The target is the biotin carboxyl carrier protein of acetyl-CoA carboxylase from Actinomycetes.

Target sequence: MSDVRCPLPGIFHTRPGPGKEPFVLCGDRIEAGAAIGIVEVMKQFTEIRSDVSGTVVSINVADGGTVLPGAVLIVVEED

Starting antibody Fv, with heavy (H:) and light (L:) chains each numbered sequentially: VH: QVQLQQSGAELVKPGASVKISCKASGVSFTKFRFNWVKQRPGKGLEWIGQINAGSGRTNYNGKFKGKATLTADKSSSTAYMQLSSLSSEDSAVYFCARFDLERIGPAMDYWGQGTSVTVSS VL: DIQMTQTTSSLSASLGDRVTISCRASQDIYNNLNWYQQKPDGTVKLLIYYADKLQSGVPSRFSGSGSGTDYSLTISNLEQEDIATYFCQQYNSLPWTFGGGTKLEIK

In silico complex, binder last:
């Protein structure tokens, strides 16, 4: 089990934009480097990427939720 | 409109296998994940697993790993669940449900009518 | 596994009443919670998704609320057709799990 942690404080967005599908959901297979969300800091948007490959087994942040550096965003069961 | 039509009731002997079908009609079968849910009489609901109809990728509840096998046939827009080594604990109603990803909170927005499986000696 | 608890397994109410059905998760599920209705004939329908979003075609007398570990389904102005069992379900973590259900009867 590996945690993917937020590097920045801000508002977390689960989708790349309105009306679009989420970056990841529980049950998805992802590759290292895949975008998993966006952190908004003062209207600047930073894409957050997984550093591991595997199955997303939990989501630890709400869409629009406030995050701090080090917050666990998703948990991945590595291959 | 979207419909999930499941195969009919099954009466089977212990130790046998059964394969339940779930035919989707309406829209693009390969864009959805199909979940399977067990309900024993007077009991709640248990999630068995899901299959991505496009990729064939599966996720199983560990409790059902080795019991259930999920497959999908793109050409017939049909998802299948095979239950193996049946015992009395497998007697239940089994639902398939479409998992829609295109909303802020994905959900099982369409459910089949359920398939009753009865295991008797 | 995340345990979903609906402490009230059975509930009786009168037509026109307002009832609230509770659901508690064993850990934070970050609003990744749905509510389902199962009618006496066994048919299952989605009512609420993402904790508080009303599914298309569901009457507005149904509403969802909550966050963190504590969630609720509220049914206002109960109607005869609301006789059913109501289940919460989390999709935050595998395996996905359901609450034990709350059976609603109209007295």
């Amino acid at each position: 089990m590996s945690d993917v942690r937020c590097p920045l404080p801000g508002i977390f967005h689960t989708r790349p934009g309105p009306g679009k599908e989420p970056f990841v959901l529980c049950g998805d297979r992802i590759e290292a480097g895949a975008a998993i969300g966006i952190v908004e800091v003062m209207k600047q948007f930073t894409e957050i990427r997984s550093d591991v490959s595997g199955t997303v087994v939990s989501i630890n942040v709400a869409d629009g939720g406030t995050v701090l550096p080090g917050a666990v965003l998703i948990v991945v069961e590595e291959d | 409109q979207v419909q999930l039509q499941q195969s009919g009731a099954e009466l089977v002997k212990p130790g046998a296998s059964v394969k339940i079908s779930c035919k989707a009609s309406g829209v693009s079968f390969t864009k959805f994940r199909f979940n399977w849910v067990k309900q024993r009489p007077g009991k709640g609901l248990e999630w068995i697993g899901q299959i991505n109809a496009g990729s064939g990728r599966t996720n199983y509840n560990g409790k059902f790993k080795g019991k259930a096998t999920l497959t999908a046939d793109k050409s017939s827009s049909t998802a299948y669940m095979q239950l193996s080594s049946l015992s009395s604990e497998d007697s239940a109603v089994y639902f398939c449900a479409r998992f829609d990803l295109e909303r802020i909170g994905p959900a099982m927005d369409y459910w089949g009518q359920g398939t009753s499986v009865t295991v008797s000696s | 596994d995340i345990q979903m608890t609906q402490t009230t397994s059975s509930l009786s109410a009168s037509l026109g009443d307002r009832v609230t059905i509770s659901c508690r998760a064993s850990q934070d599920i970050y609003n990744n919670l749905n509510w389902y209705q199962q009618k006496p004939d066994g048919t299952v329908k989605l009512l609420i998704y993402y904790a508080d979003k009303l599914q298309s075609g569901v009457p507005s007398r149904f509403s969802g609320s909550g966050s963190g570990t504590d969630y609720s389904l509220t049914i206002s102005n109960l109607e005869q057709e609301d006789i059913a069992t109501y289940f919460c379900q989390q999709y935050n973590s595998l395996p996905w799990t359901f609450g034990g259900g709350t059976k609603l009867e109209i007295k």

Every structure and every effect on binding described here comes from computation rather than experiment.

## Mutant 1: light chain 30

The swap L:p.Tyr30Gln replaces a CDR-L1 ring that lies against target Ile59, Asn60, Val61 and Ala62. The variant probably binds the target less well, so the starting antibody remains the working design. The mutant cannot be placed reliably on the target. A flexible, polar glutamine may cover this stretch poorly compared with a broad aromatic ring.

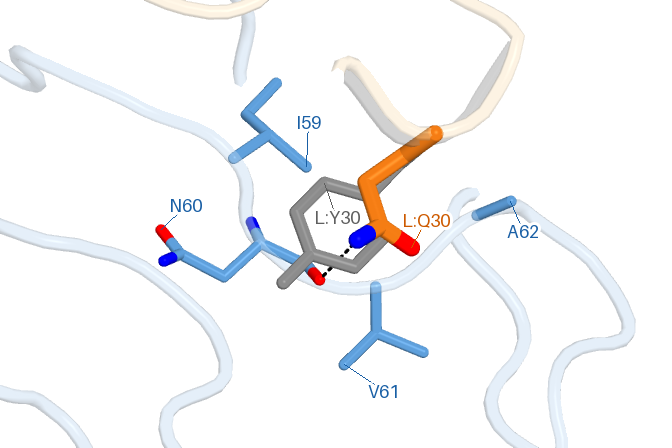
L:p.Tyr30Gln beside target Ile59 to Ala62, with the old side chain gray, the new one orange and target residues blue. Throughout, dashed lines are the polar contacts of just the one model drawn; the text goes by what most predictions agree on, which may be fewer bonds.

## Mutant 2: light chain 94

L:p.Leu94Ala shortens a CDR-L3 residue that rests on target Cys26 and forms a backbone-to-backbone hydrogen bond with target Val57. Interaction is predicted to be strongly disfavoured, and the swap is dropped. No dependable binding pose emerges. Alanine could make the same backbone bond, so the missing hydrophobic bulk is the likelier cause.

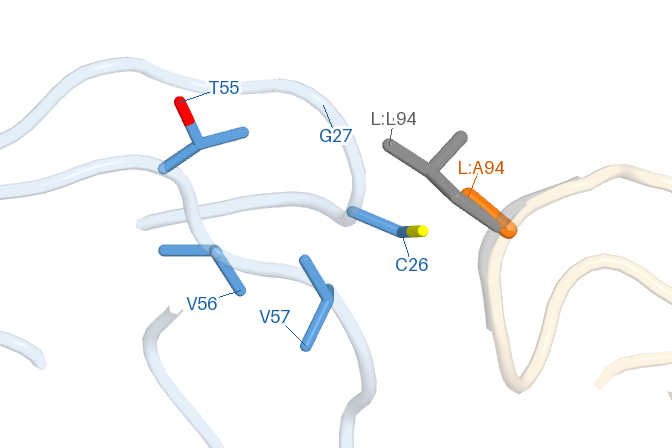
L:p.Leu94Ala, overlaid on the earlier design's pose, near target Cys26 and Val57.

## Mutant 3: heavy chain 101

H:p.Leu101Thr changes a CDR-H3 residue that touches target Leu25. The mutant is expected to outperform the working design, and takes its place. Threonine keeps the Leu25 contact, while H:Arg57 loses a hydrogen bond to the backbone of target Gly27. These contacts do not explain the gain, though a smaller, more polar residue may suit a spot close to target Glu21.

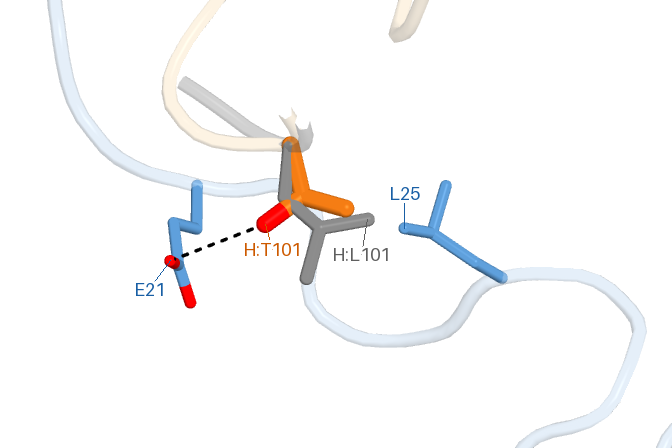
H:p.Leu101Thr with target Glu21 and Leu25.

## Mutant 4: light chain 32

L:p.Asn32Glu alters a CDR-L1 residue that only grazes target Ile59. It lowers the predicted affinity and is not kept. Glutamate also just brushes Ile59, while H:Asn59 stops resting on target Gly27 and H:Arg103 loses its backbone hydrogen bond to target Arg15. A negative charge with no partner may be unwelcome here.

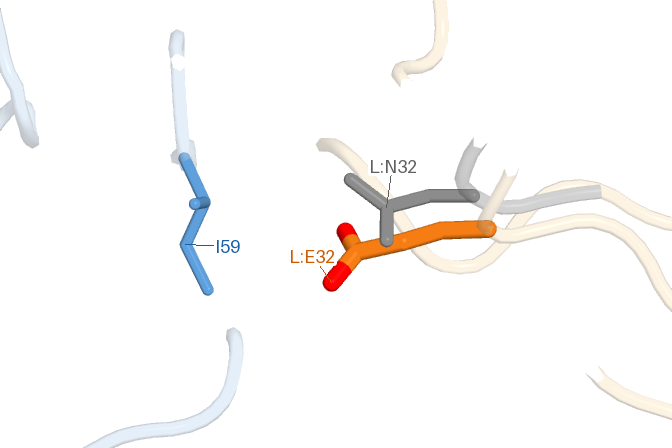
L:p.Asn32Glu with target Ile59.

## Mutant 5: light chain 93 and 94

In L:p.Ser93Phe + L:p.Leu94Met, the old serine touches target Ser58, and the leucine sits against target Cys26 and Val57. For modelled binding, the pair is highly detrimental and is discarded. The mutant's position on the target is uncertain. Phenylalanine may crowd the target strand, or methionine may fit less snugly than branched leucine, but the two effects cannot be separated.

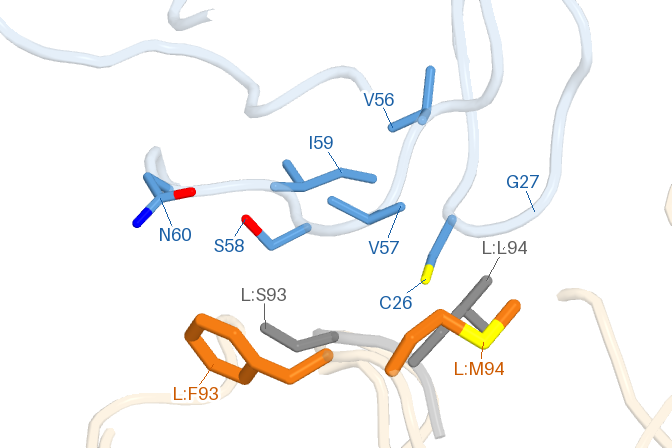
L:p.Ser93Phe + L:p.Leu94Met with target Cys26, Val57 and Ser58.

## Mutant 6: heavy chain 104

H:p.Ile104Val trims a CDR-H3 residue whose backbone hydrogen-bonds to target Arg15. The computed complex seems about as tightly bound, and isoleucine stays. Valine makes only glancing contact with Arg15, which suggests that neither that bond nor the extra carbon contributes much.

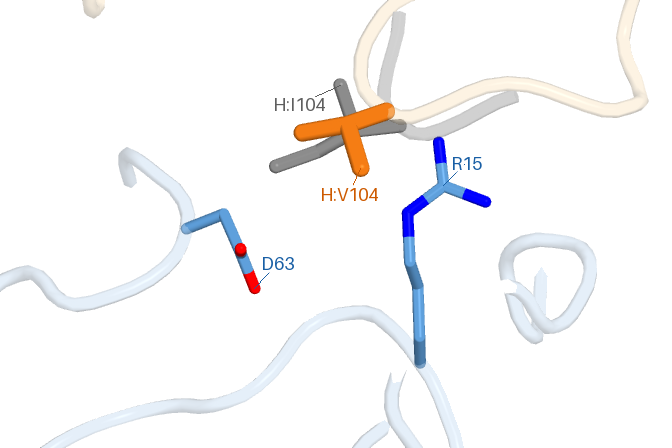
H:p.Ile104Val with target Arg15 and Asp63.

## Mutant 7: heavy chain 33 and light chain 94

H:p.Arg33Tyr + L:p.Leu94Arg replaces both the CDR-H1 arginine that forms a salt bridge with target Asp28 and the leucine against target Cys26 and Val57. This variant probably binds far worse, so neither swap is retained. It has no trustworthy pose. Tyrosine cannot form the salt bridge, and arginine brings charge into a hydrophobic contact; either could be responsible.

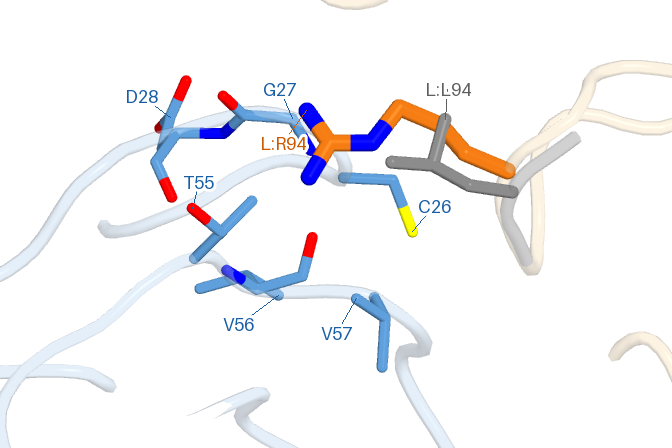
L:p.Leu94Arg, overlaid on the earlier design's pose, near target Cys26, Asp28 and Val57.

## Mutant 8: heavy chain 102 and light chain 91

In H:p.Glu102Asp + L:p.Tyr91Trp, the old glutamate lies against the like-charged target Glu21, and the tyrosine skims target Cys26. Interaction is predicted to be essentially unaffected, and the working design stands.

Aspartate preserves the like-charge contact, and tryptophan only skims target Leu25 and Cys26. Elsewhere, L:Tyr50 settles against target Asp63 and L:Ser93 hydrogen-bonds to target Ser58, but H:Asn59 loses its bond to the target Gly27 backbone. These small shifts may cancel.

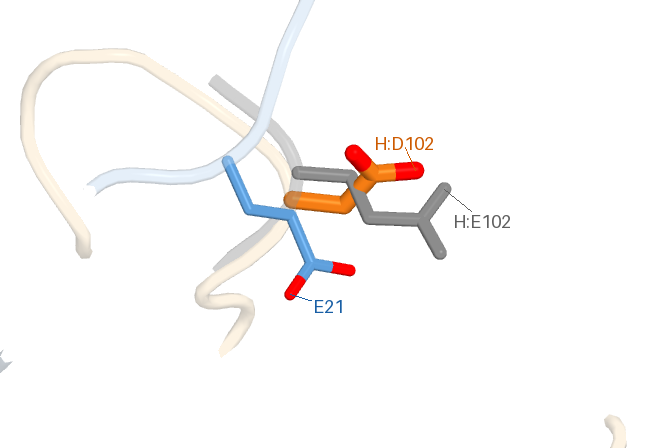
H:p.Glu102Asp with target Glu21.

## Mutant 9: heavy chain 59 and light chain 30

H:p.Asn59Asp + L:p.Tyr30Phe changes a CDR-H2 asparagine that touches target Gly27 and hydrogen-bonds to its backbone, along with the tyrosine covering target Asn60 to Ala62. The working design is expected to remain much the better binder, and is kept. The mutant cannot be positioned with confidence. Aspartate lacks the amide's hydrogen-bond donor and adds negative charge near target Asp28, while phenylalanine lacks the hydroxyl. Either change might matter.

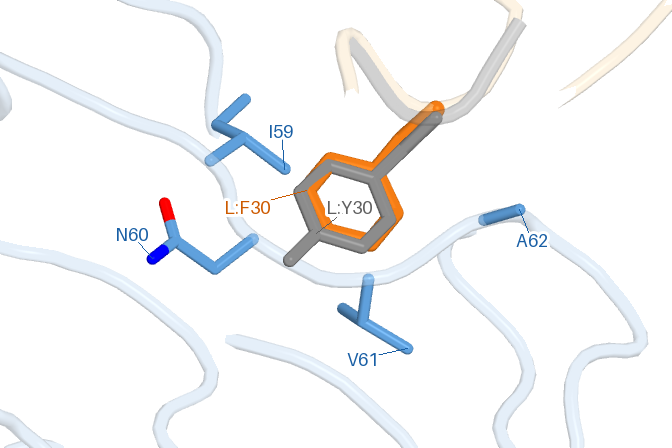
L:p.Tyr30Phe with target Ile59 to Ala62.

## Mutant 10: heavy chain 102

H:p.Glu102His replaces the acid lying against target Glu21. Predicted affinity stays about level, and the swap is not adopted. Histidine touches Glu21 and hydrogen-bonds to it, and L:Trp96 gains contact with target Cys26, but H:Ile104 loses its backbone bond to target Arg15. Removing the like-charge pairing is apparently not enough, perhaps because water already screens it.

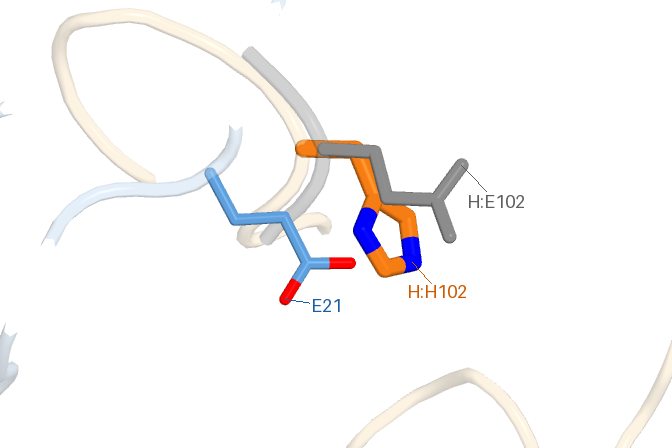
H:p.Glu102His with target Glu21.

## Mutant 11: heavy chain 101 and light chain 92

In H:p.Thr101Tyr + L:p.Asn92Tyr, the old threonine contacts target Leu25, and the CDR-L3 asparagine hydrogen-bonds to the target Ile59 backbone through both its backbone and its side chain. The pair is very detrimental to computed binding and is set aside. No reliable pose is found. One or both rings may be too large for these close contacts.

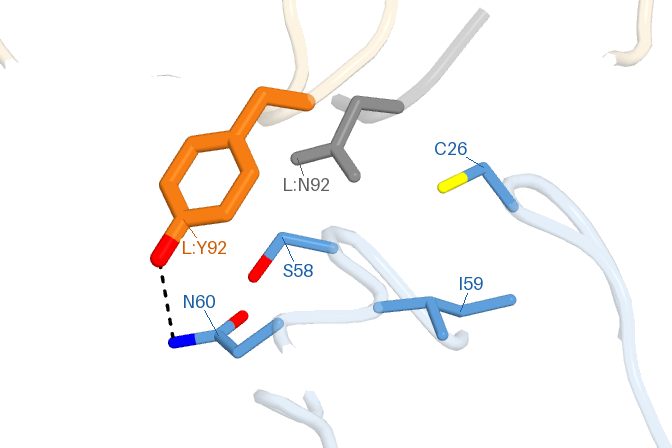
L:p.Asn92Tyr with target Cys26 and Ser58 to Asn60.

## Mutant 12: light chain 92

L:p.Asn92Ser shortens that same asparagine bonded to target Ile59. The modelled complex seems much more tightly bound, and this becomes the working design. Serine preserves the Ile59 bonds and adds one from its backbone to target Ser58, while L:Trp96 comes to rest on target Cys26. A small hydroxyl side chain plausibly lets the loop sit closer to the target strand without giving up hydrogen bonding.

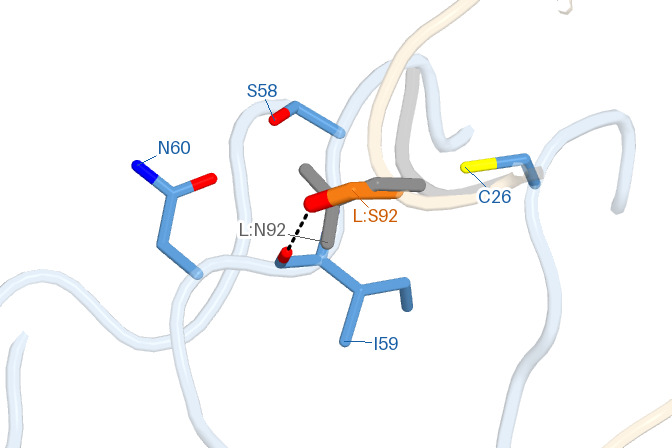
L:p.Asn92Ser with target Cys26 and Ser58 to Asn60.

## Mutant 13: heavy chain 59 and 103

H:p.Asn59Gly + H:p.Arg103Glu removes the side chain that bonds to target Gly27 and reverses the charge of a residue whose backbone bonds to target Arg15. The variant probably binds much worse and is rejected.

Neither new residue keeps a lasting hold on the target. H:Thr101 picks up a backbone bond to Arg15, but H:Ile104 loses contact with target Arg15 and Asp63. Both the missing amide and the extra acid facing an acid-bearing surface could contribute.

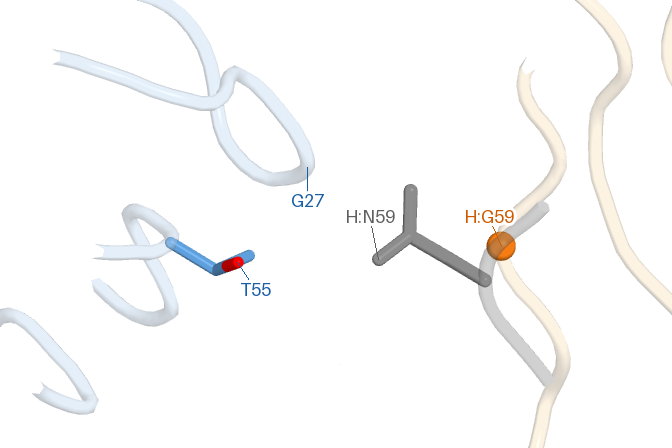
H:p.Asn59Gly with target Gly27 and Thr55.

## Mutant 14: heavy chain 102 and light chain 32

In H:p.Glu102Arg + L:p.Asn32Gln, the old glutamate by now has no consistent target contact, and the asparagine only grazes target Ile59. Interaction is predicted to be favoured, and both swaps enter the working design.

Arginine lies against target Glu21, though no salt bridge appears. Glutamine reaches Ile59, resting on it and hydrogen-bonding to its backbone. Its amide can donate a bond that the similarly sized glutamate of mutant 4 cannot, but neither swap can be credited alone.

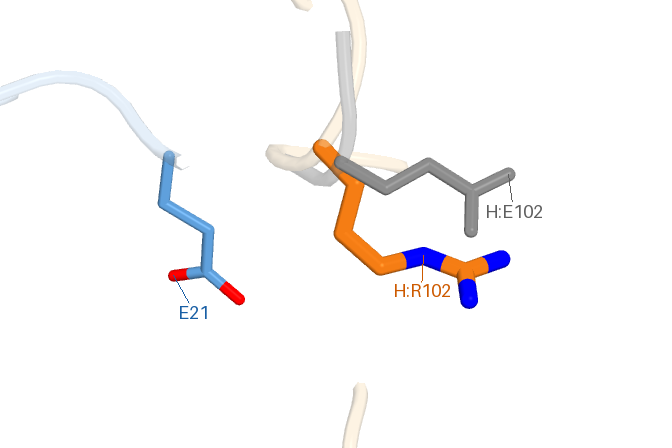
H:p.Glu102Arg with target Glu21.

## Mutant 15: heavy chain 59

H:p.Asn59Gly, now on its own, removes the side chain resting on target Gly27. The working design is expected to be the better binder, so asparagine stays. Glycine makes no persistent contact, and L:Ser92 loses its backbone bond to target Ser58. The asparagine may therefore help seat the whole antibody. The penalty is milder than in mutant 13, hinting that H:p.Arg103Glu also hurt there, although the backgrounds differ.

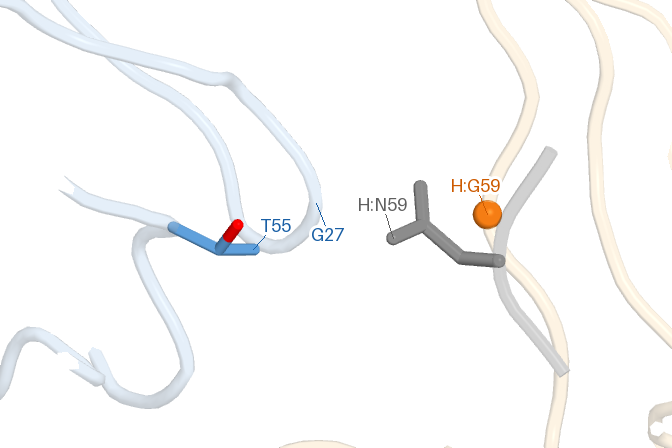
H:p.Asn59Gly with target Gly27 and Thr55.

## Mutant 16: heavy chain 102 and light chain 96

H:p.Arg102Phe + L:p.Trp96Phe changes the residues touching target Glu21 and Cys26, respectively. The pair raises predicted affinity and is carried forward.

Each phenylalanine keeps its predecessor's contact. H:Thr101 now touches and hydrogen-bonds to Glu21, while H:Arg103 loses its backbone bond to target Arg15. CDR-H3 may have settled more favourably, or the smaller light-chain ring may fit better. Either way, a positive charge at H:102 appears unnecessary.

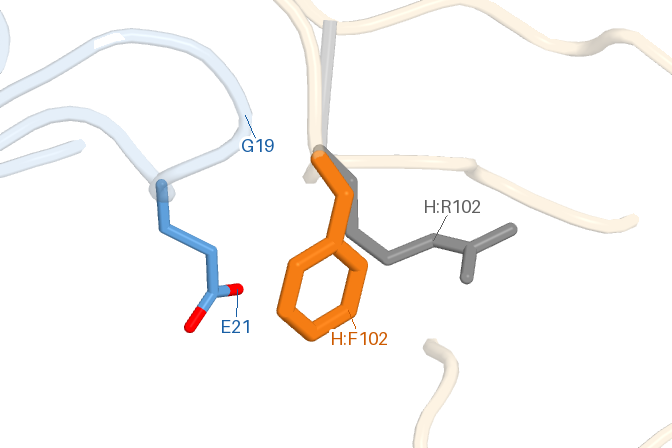
H:p.Arg102Phe with target Gly19 and Glu21.

## What the predictions favor

Mutant 16 is the best design overall, with a confidently modelled interface and far better predicted binding than the start. It carries H:p.Leu101Thr + H:p.Glu102Phe + L:p.Asn32Gln + L:p.Asn92Ser + L:p.Trp96Phe.

Final sequence: VH: QVQLQQSGAELVKPGASVKISCKASGVSFTKFRFNWVKQRPGKGLEWIGQINAGSGRTNYNGKFKGKATLTADKSSSTAYMQLSSLSSEDSAVYFCARFDTFRIGPAMDYWGQGTSVTVSS VL: DIQMTQTTSSLSASLGDRVTISCRASQDIYNQLNWYQQKPDGTVKLLIYYADKLQSGVPSRFSGSGSGTDYSLTISNLEQEDIATYFCQQYSSLPFTFGGGTKLEIK

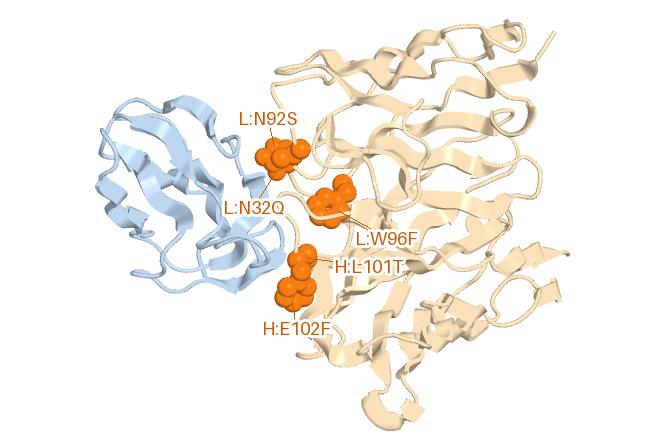
The whole final complex, with the target pale blue, the binder pale orange and side chains that differ from the start as orange spheres.

The predictions favor a light chain fitted closely to target Val57 through Ala62. That means a small hydrogen-bonding serine at L:92, leucine at L:94 against target Cys26 and Val57, and tyrosine at L:30 over target Asn60 to Ala62. Glutamine at L:32 and phenylalanine at L:96 also fit, though each was tested only in a pair.

On the heavy chain, they favor asparagine at H:59 against target Gly27 and compact, polar threonine at H:101 beside target Glu21 and Leu25. The H:Arg33 salt bridge to target Asp28 is worth preserving, although it was never tested alone. H:102 accepts varied side chains, and H:104 tolerates valine.

The predictions argue against alanine at L:94, glutamine at L:30, glycine at H:59 and an acid at L:32. On the weaker evidence of paired swaps, they also discourage large rings at L:92, L:93 or H:101, methionine or arginine at L:94, and new acids at H:59 or H:103.